Substitutions in a nanobody against a Eubacterium PqqD family protein

The target was a PqqD family protein from Eubacterium: MKIKQGFILRNVAGNNVVVPVGEATIDFNGMMSLNETGAFLFEKMIEGTTKEQLIEQLMSQYEIDADTAKNDVEEFIEKVKKENLFE

The starting nanobody, numbered sequentially along its chain, was: EVQLVESGGGLVQPGGSLRLSCAASGFTFDDYLMSWVRQAPGKGLEWVAVIYDESSEADYVDSVKGRFTISRDNAKKSLYLQMNSLRAEDTAVYYCARLPIGGVVWQRWFDVRGQGTLVTVSS

Modelled complex:
Amino acid sequence: MKIKQGFILRNVAGNNVVVPVGEATIDFNGMMSLNETGAFLFEKMIEGTTKEQLIEQLMSQYEIDADTAKNDVEEFIEKVKKENLFE
Amino acid sequence: EVQLVESGGGLVQPGGSLRLSCAASGFTFDDYLMSWVRQAPGKGLEWVAVIYDESSEADYVDSVKGRFTISRDNAKKSLYLQMNSLRAEDTAVYYCARLPIGGVVWQRWFDVRGQGTLVTVSS
């Protein structure tokens, strides 16, 4: 899983926003607001990752159990997929 | 109904200044991040700045940092953009937009922006 080129993540007073830049602005006519967990996962997706790696990283960062991490990761992947942001 | 109305655009020489305003109505203004976006001729919409509250906590695209200042007045339900040291590449239609706080939310520009105000920077 990897985010398409041309998306940047910015933080304003603890509020995370994903904005399209350059050529991405042609096909993407908005921006995404993310909570802290969403921003953590999105940064990993920018570099390219797997679902299993995201689950492990979320568990390590937030000290939560595997079932909770799996559900949160799957929900986030579906939201990002719905907006057609994956390569 | 949600309305955002931009004003303050015009023709200005390079190095000049303009102050844009955005009047908001139809929603709880204080509950949203507010943003300026712009569209140059033949280009997509570019994010310019975003502001959280009336304090100075804001962020800017690198090309305008140090030249533009975003501000808001929650009592007047208004958003502002002070544009200094204007350049030809700042020529665009400028829109204000609201952004939800928190969660994971895709916000489409055309659903939550005004009609825009034209800024032309030319000799």

All structures, and all calls of stronger, weaker or unchanged binding, were computed rather than measured.

The first mutant carried V50K in CDR2 of the starting nanobody, where Val50 rested against target Val12. It was likely a much poorer binder than the template, meaning the best design so far. No reliable complex was predicted, perhaps because a long, charged lysine suited this small hydrophobic contact badly.

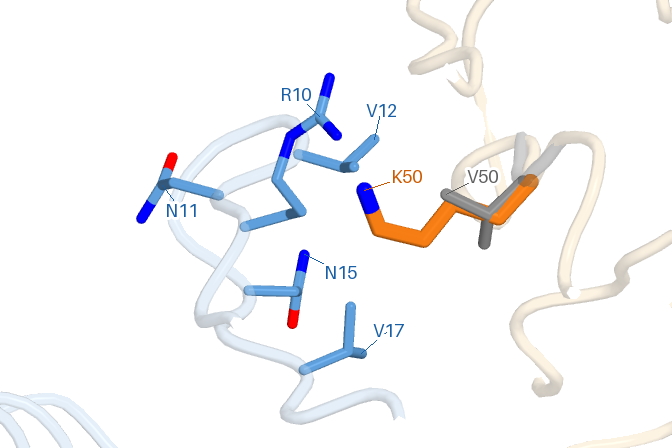
V50K laid onto the template's pose near target Arg10, Val12 and Val17, with the old side chain gray, the new one orange and target residues blue. Each close-up shows one of several predicted models, with close polar atoms joined by dashes; a bond that most other predictions lack is treated as absent in the text.

The next mutant combined D59W in CDR2 with W106F in CDR3. Asp59 had formed a salt bridge with target Arg10, and Trp106 had lain against target Phe28, Gly30, Met31, Met32 and Glu83. This variant was predicted to bind less strongly. Its placement was uncertain, and the lost charge pair, the smaller aromatic ring or both could have been responsible.

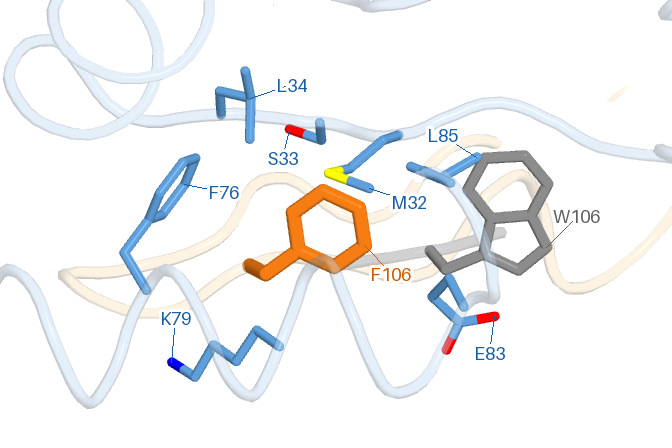
W106F overlaid on the template's pose, with target Met32, Phe76, Lys79 and Glu83.

D59E in CDR2 was paired with R108S in CDR3. Asp59 had bridged to target Arg10, while Arg108 had only grazed target Asn29, Gly30 and Glu83. The predicted effect on binding was an improvement, and this mutant became the template. Glu59 kept the salt bridge and also reached target Val12, Ser108 brushed target Asn29 and Gly30, and binder Lys65 no longer sat near the like charge of target Arg10. The longer acid may have fitted better, but the gain could not be assigned to either substitution alone.

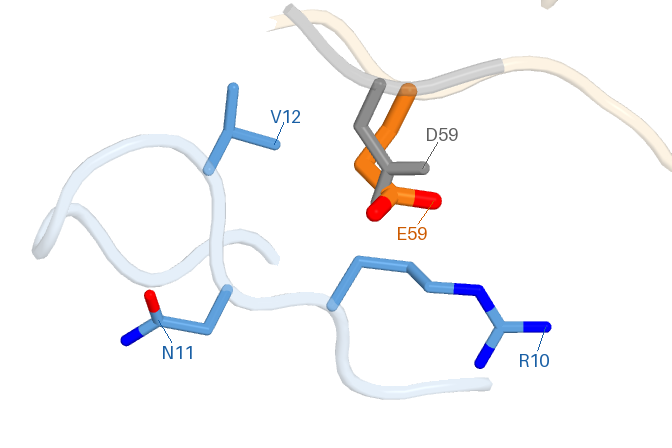
D59E beside target Arg10, Asn11 and Val12.

W106S removed the CDR3 ring that spanned target Phe28, Gly30, Met31, Met32 and Glu83. Predicted affinity was far lower than the template's. The nanobody had no dependable position on the target, presumably because serine could replace little of tryptophan's broad packing surface.

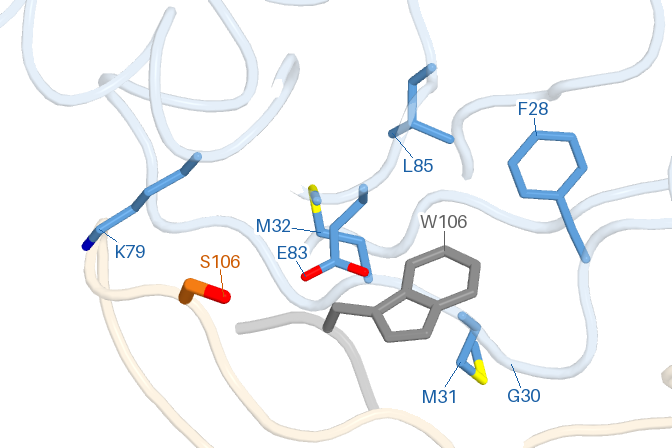
W106S overlaid on the template's pose, with target Phe28, Met31, Met32 and Glu83.

L99W enlarged a CDR3 leucine that touched target Met31. Put simply, it was expected to make the nanobody stick much less tightly. The new contacts could not be trusted, but a rigid indole may have been too large for the space leucine filled.

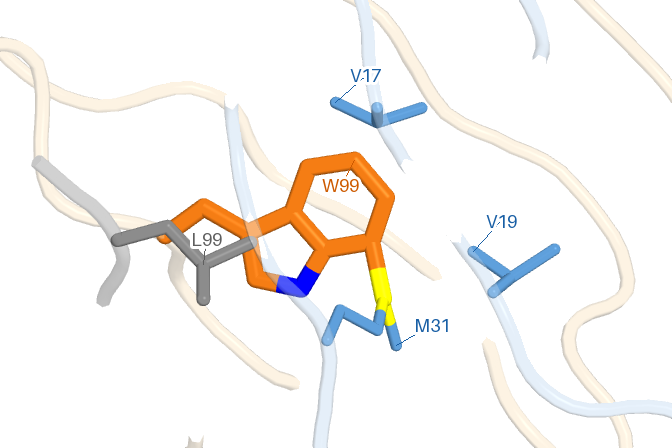
L99W near target Val17, Val19 and Met31.

E59Y and L99K together replaced the glutamate that met target Arg10 and Val12 and the leucine beside target Met31. The result was predicted to be a far poorer binder than the template, with no well-defined complex. Removing a salt bridge and putting a charge against methionine were both plausible costs, which this mutant did not separate.

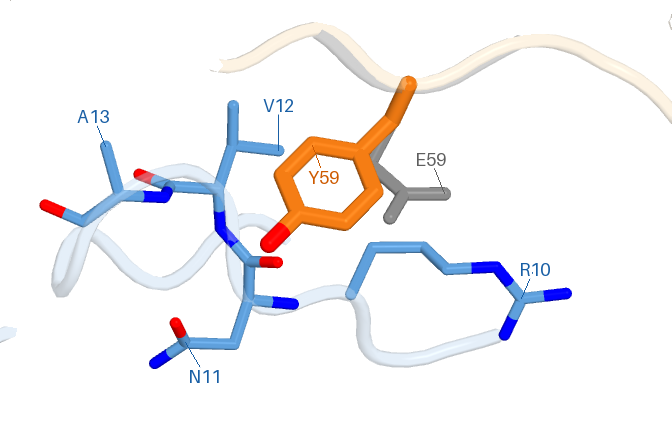
E59Y placed on the template's pose, with target Arg10, Val12 and Ala13.

V105S altered a CDR3 residue whose backbone was hydrogen-bonded to that of target Ser33. The variant was predicted to bind much less strongly, and its docking was unresolved. The contacts did not explain this, since serine could make the same backbone bond. Valine's preference for an extended conformation may have helped align the loop with the target strand.

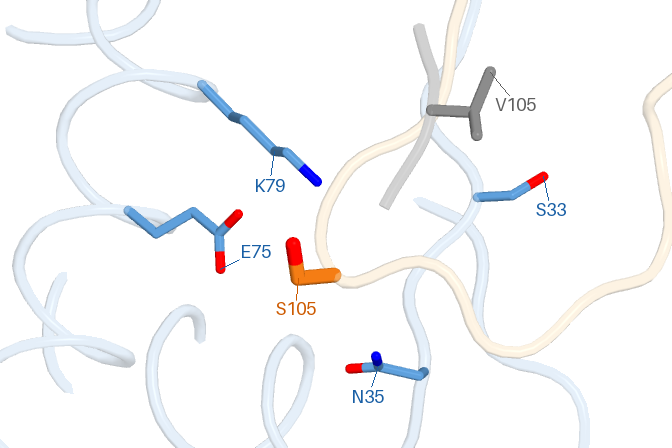
V105S placed on the template's pose, with target Ser33, Asn35 and Lys79.

L33K in CDR1 came with V104I in CDR3. In this template Leu33 lightly touched target Val17, and Val104 sat against target Leu34 and the helix residues Phe76 and Lys79. The computed effect on binding was a large reduction. No credible arrangement emerged, and either a charge near a hydrophobic strand residue or crowding against the helix could have been the cause.

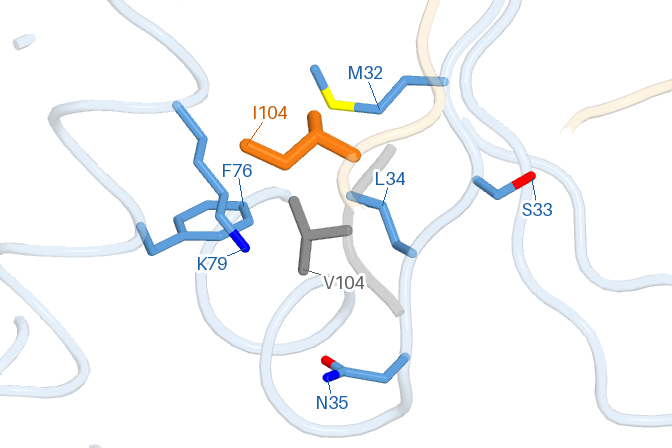
V104I laid onto the template's pose, with target Leu34, Phe76 and Lys79.

S108I changed the CDR3 serine that skimmed target Asn29 and Gly30. Modelled affinity was far below the template's, and the binding geometry was uncertain. Such light contacts did not account for the drop. Since arginine had been accommodated here in the starting design, branching or hydrophobicity seemed a likelier problem than length.

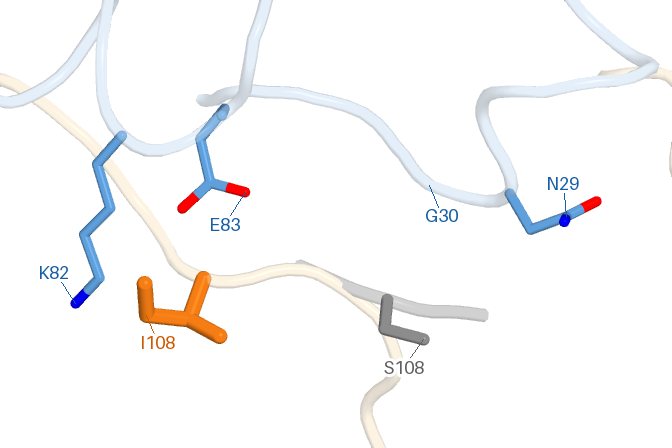
S108I overlaid on the template's pose, with target Asn29, Gly30 and Glu83.

S108L put leucine in place of the same serine, at the edge of target Asn29 and Gly30. The nanobody was expected to hold the target much less tightly, again without a reliable complex. Leucine branches farther from the backbone than isoleucine, so the shared difficulty may have been hydrophobic bulk at this point in the loop.

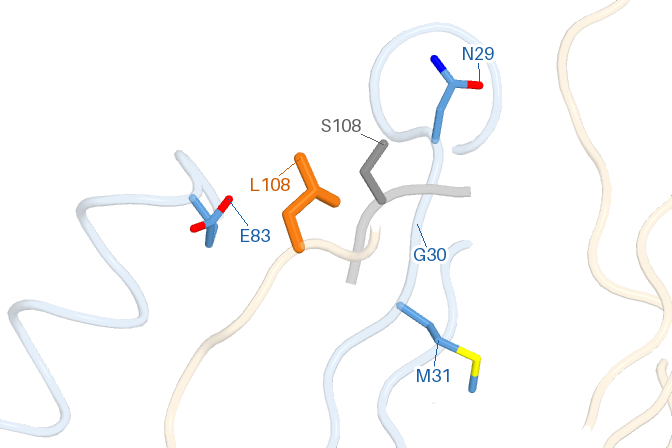
S108L overlaid on the template's pose, with target Asn29, Gly30 and Met31.

E57S in CDR2 was combined with S108A. Glu57 had leaned on target Ala13, and Ser108 had brushed target Asn29 and Gly30. Predicted binding was on par with the template, and neither substitution was kept. Ser57 only grazed target Val12 and Ala13, while Ala108 retained serine's light contacts. Unless opposing effects cancelled, binder position 57 contributed little and position 108 did not need a hydroxyl.

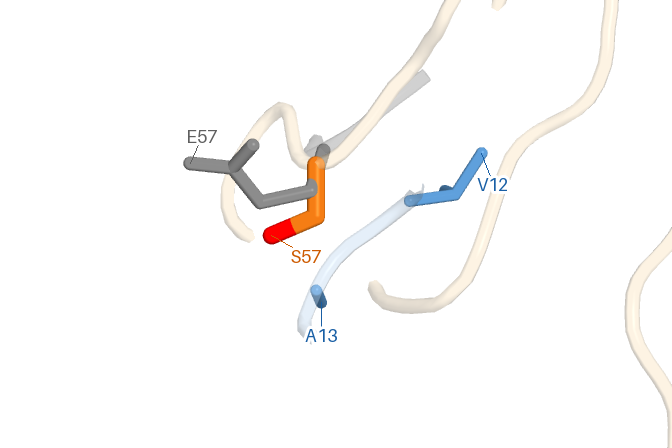
E57S beside target Val12 and Ala13.

E59H replaced the CDR2 glutamate that paired with target Arg10 and touched target Val12. This variant was predicted to bind far less strongly and could not be placed with confidence. Histidine, mostly neutral and less flexible, probably could not stand in for an acid facing arginine.

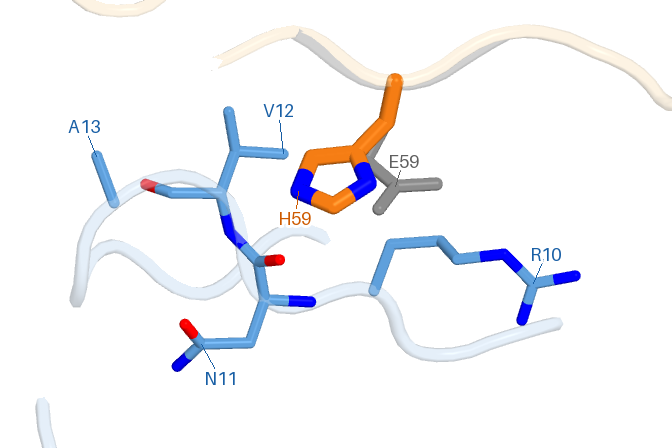
E59H laid onto the template's pose, with target Arg10, Asn11 and Val12.

F110D exchanged a CDR3 phenylalanine, which lay against target Asn29, for aspartate. Judged against the template, the computed effect on binding was an improvement, and the substitution was carried forward. Asp110 made a hydrogen bond to target Asn29, suggesting that this polar loop residue was better served by a polar partner than by a ring. The gain came even though binder Lys65 was again close to the like charge of target Arg10.

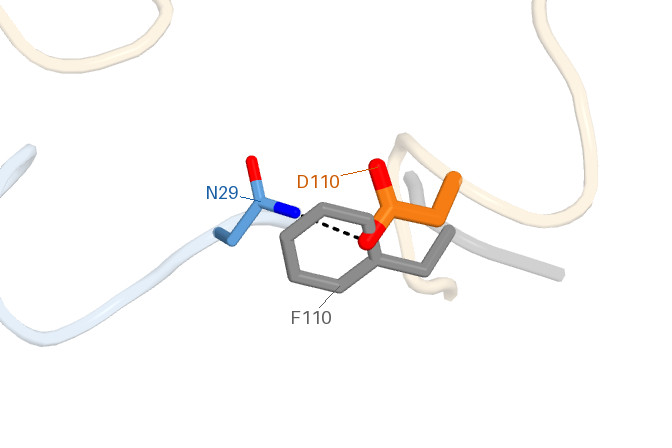
F110D beside target Asn29.

W106D put an acid in place of the tryptophan covering target Phe28, Gly30, Met31, Met32 and Glu83. Expected affinity was far lower than that of the new template, and no trustworthy complex resulted. Aspartate probably gave up the hydrophobic packing, as serine had, and may also have been repelled by target Glu83.

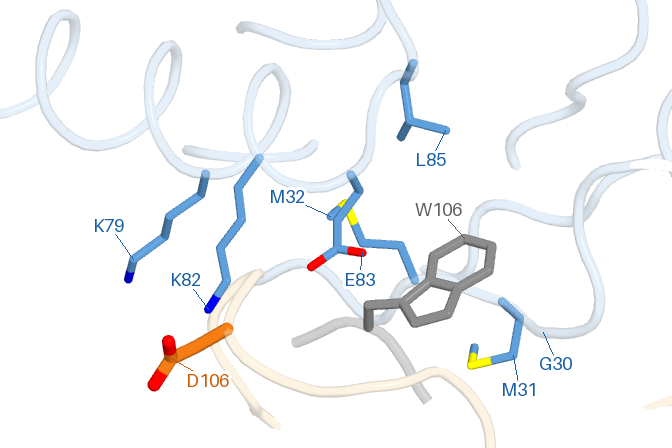
W106D placed on the template's pose, with target Met31, Met32 and Glu83.

L33D changed the CDR1 leucine, which in this template rested on target Asn15. In short, it was predicted to loosen the nanobody's hold greatly. The new contacts were uncertain, but with target Val12 and Val17 nearby, a charge may have been costly to bury. That reading also fitted the earlier double mutant containing L33K.

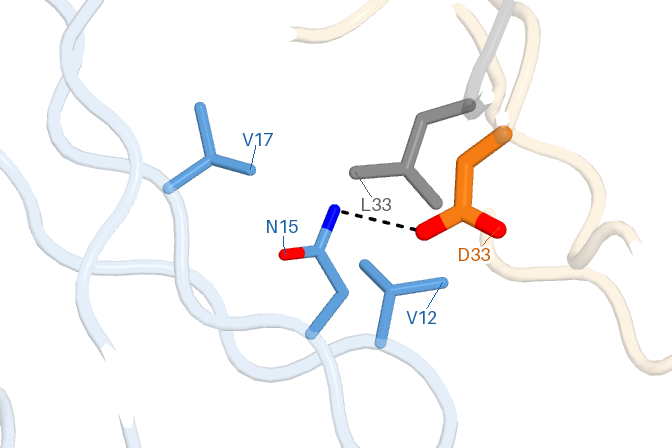
L33D near target Val12, Asn15 and Val17.

W109Q replaced a CDR3 tryptophan that lay along target Asn29, Gly30 and Met31 and shared a backbone hydrogen bond with that asparagine. The mutant was modelled as a much poorer binder than the template, with no settled position on the target. Glutamine could in principle have kept the backbone bond, so the missing ring was the likelier cause.

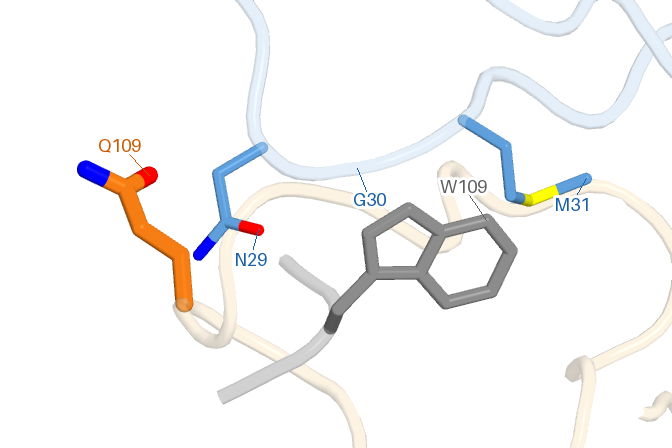
W109Q laid onto the template's pose, with target Asn29, Gly30 and Met31.

E59D and S108L shortened the acid touching target Arg10 and Val12 and enlarged the serine near target Asn29 and Gly30. The variant was expected to bind much less strongly, and its interface was unreliable. S108L alone had produced a large drop in the preceding template and could have explained this one, so the result said little about aspartate versus glutamate.

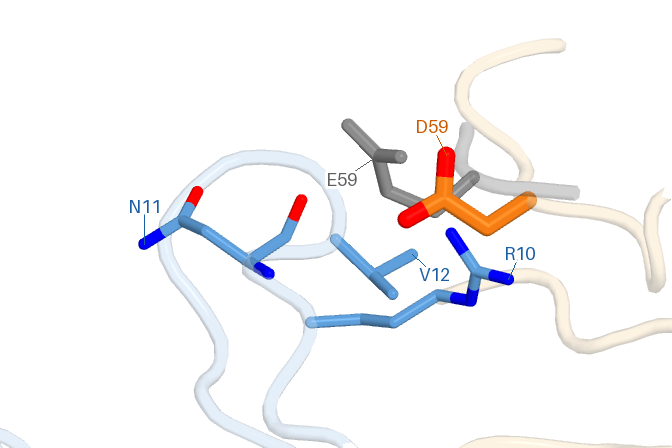
E59D beside target Arg10, Asn11 and Val12.

W106M swapped the tryptophan on target Phe28, Gly30, Met31, Met32 and Glu83 for a flexible hydrophobic chain. The predicted effect on binding was a large reduction. Met106 still reached target Gly30, Met32 and Glu83 but lost Phe28 and Met31. Hydrophobicity alone was apparently insufficient without the breadth of the indole.

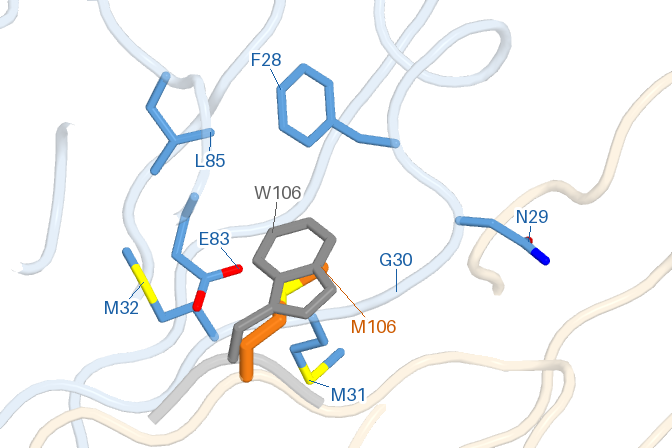
W106M among target Phe28, Gly30, Met31, Met32 and Glu83.

Q107V changed a CDR3 glutamine whose backbone was hydrogen-bonded to that of target Met31. Predicted affinity was far higher than the template's, and the substitution was kept. Val107 preserved the backbone bond and added packing against target Met31, although binder Val104 lost contact with target Leu34. Valine probably helped both by giving methionine a nonpolar neighbor and by favoring an extended backbone beside the target strand.

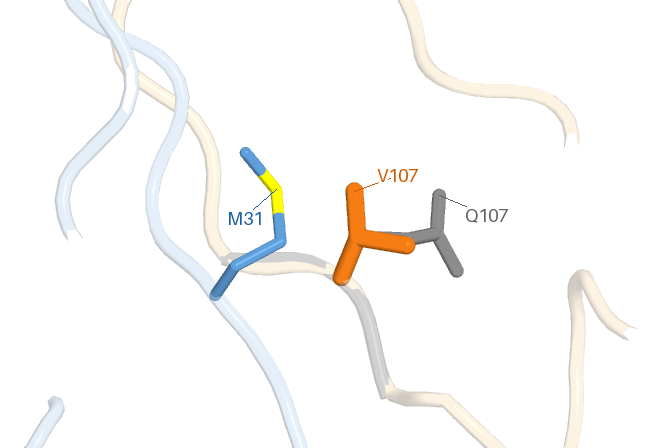
Q107V beside target Met31.

The best design overall carried D59E, Q107V, R108S and F110D, and was predicted to bind far better than the starting nanobody, with a confidently modelled interface: EVQLVESGGGLVQPGGSLRLSCAASGFTFDDYLMSWVRQAPGKGLEWVAVIYDESSEAEYVDSVKGRFTISRDNAKKSLYLQMNSLRAEDTAVYYCARLPIGGVVWVSWDDVRGQGTLVTVSS

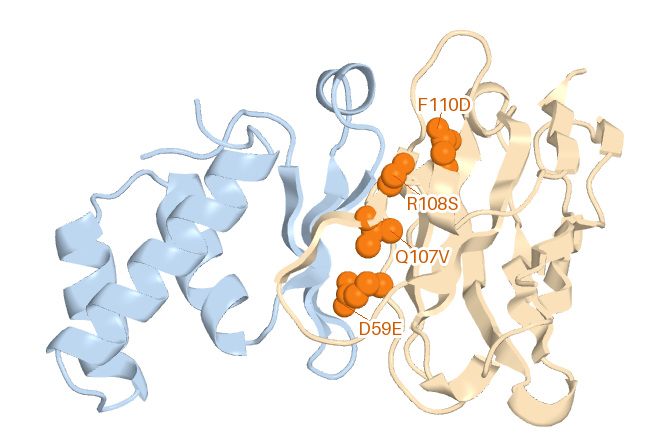
The whole final complex, with the target pale blue, the binder pale orange and the side chains that differ from the start as orange spheres.

The predictions favored a CDR3 that ran alongside the target, with binder Gly103, Val105, Val107 and Trp109 making backbone hydrogen bonds to target Asn35, Ser33, Met31 and Asn29, respectively. In this loop they preferred valine at 105 and 107, tryptophan at 106 and 109, and leucine at 99, which together built a hydrophobic surface centered on target Met31. Serine or alanine suited binder position 108, and aspartate at 110 offered target Asn29 a hydrogen bond. Binder Val104 met target Phe76 and Lys79 but was never varied alone.

Outside CDR3, the predictions favored nonpolar Leu33 and Val50 in the binder, facing target Asn15 and Val12, and an acid at binder position 59 near target Arg10. In the final model Glu59 still touched target Arg10 and Val12, but the salt bridge came from binder framework Asp62, so the exact pairing was less certain than the preference for an acid. The changes they disfavored in the binder were a charge at 33 or 50, histidine at 59, tryptophan at 99, serine at 105, leucine or isoleucine at 108, and smaller replacements for Trp106 or Trp109.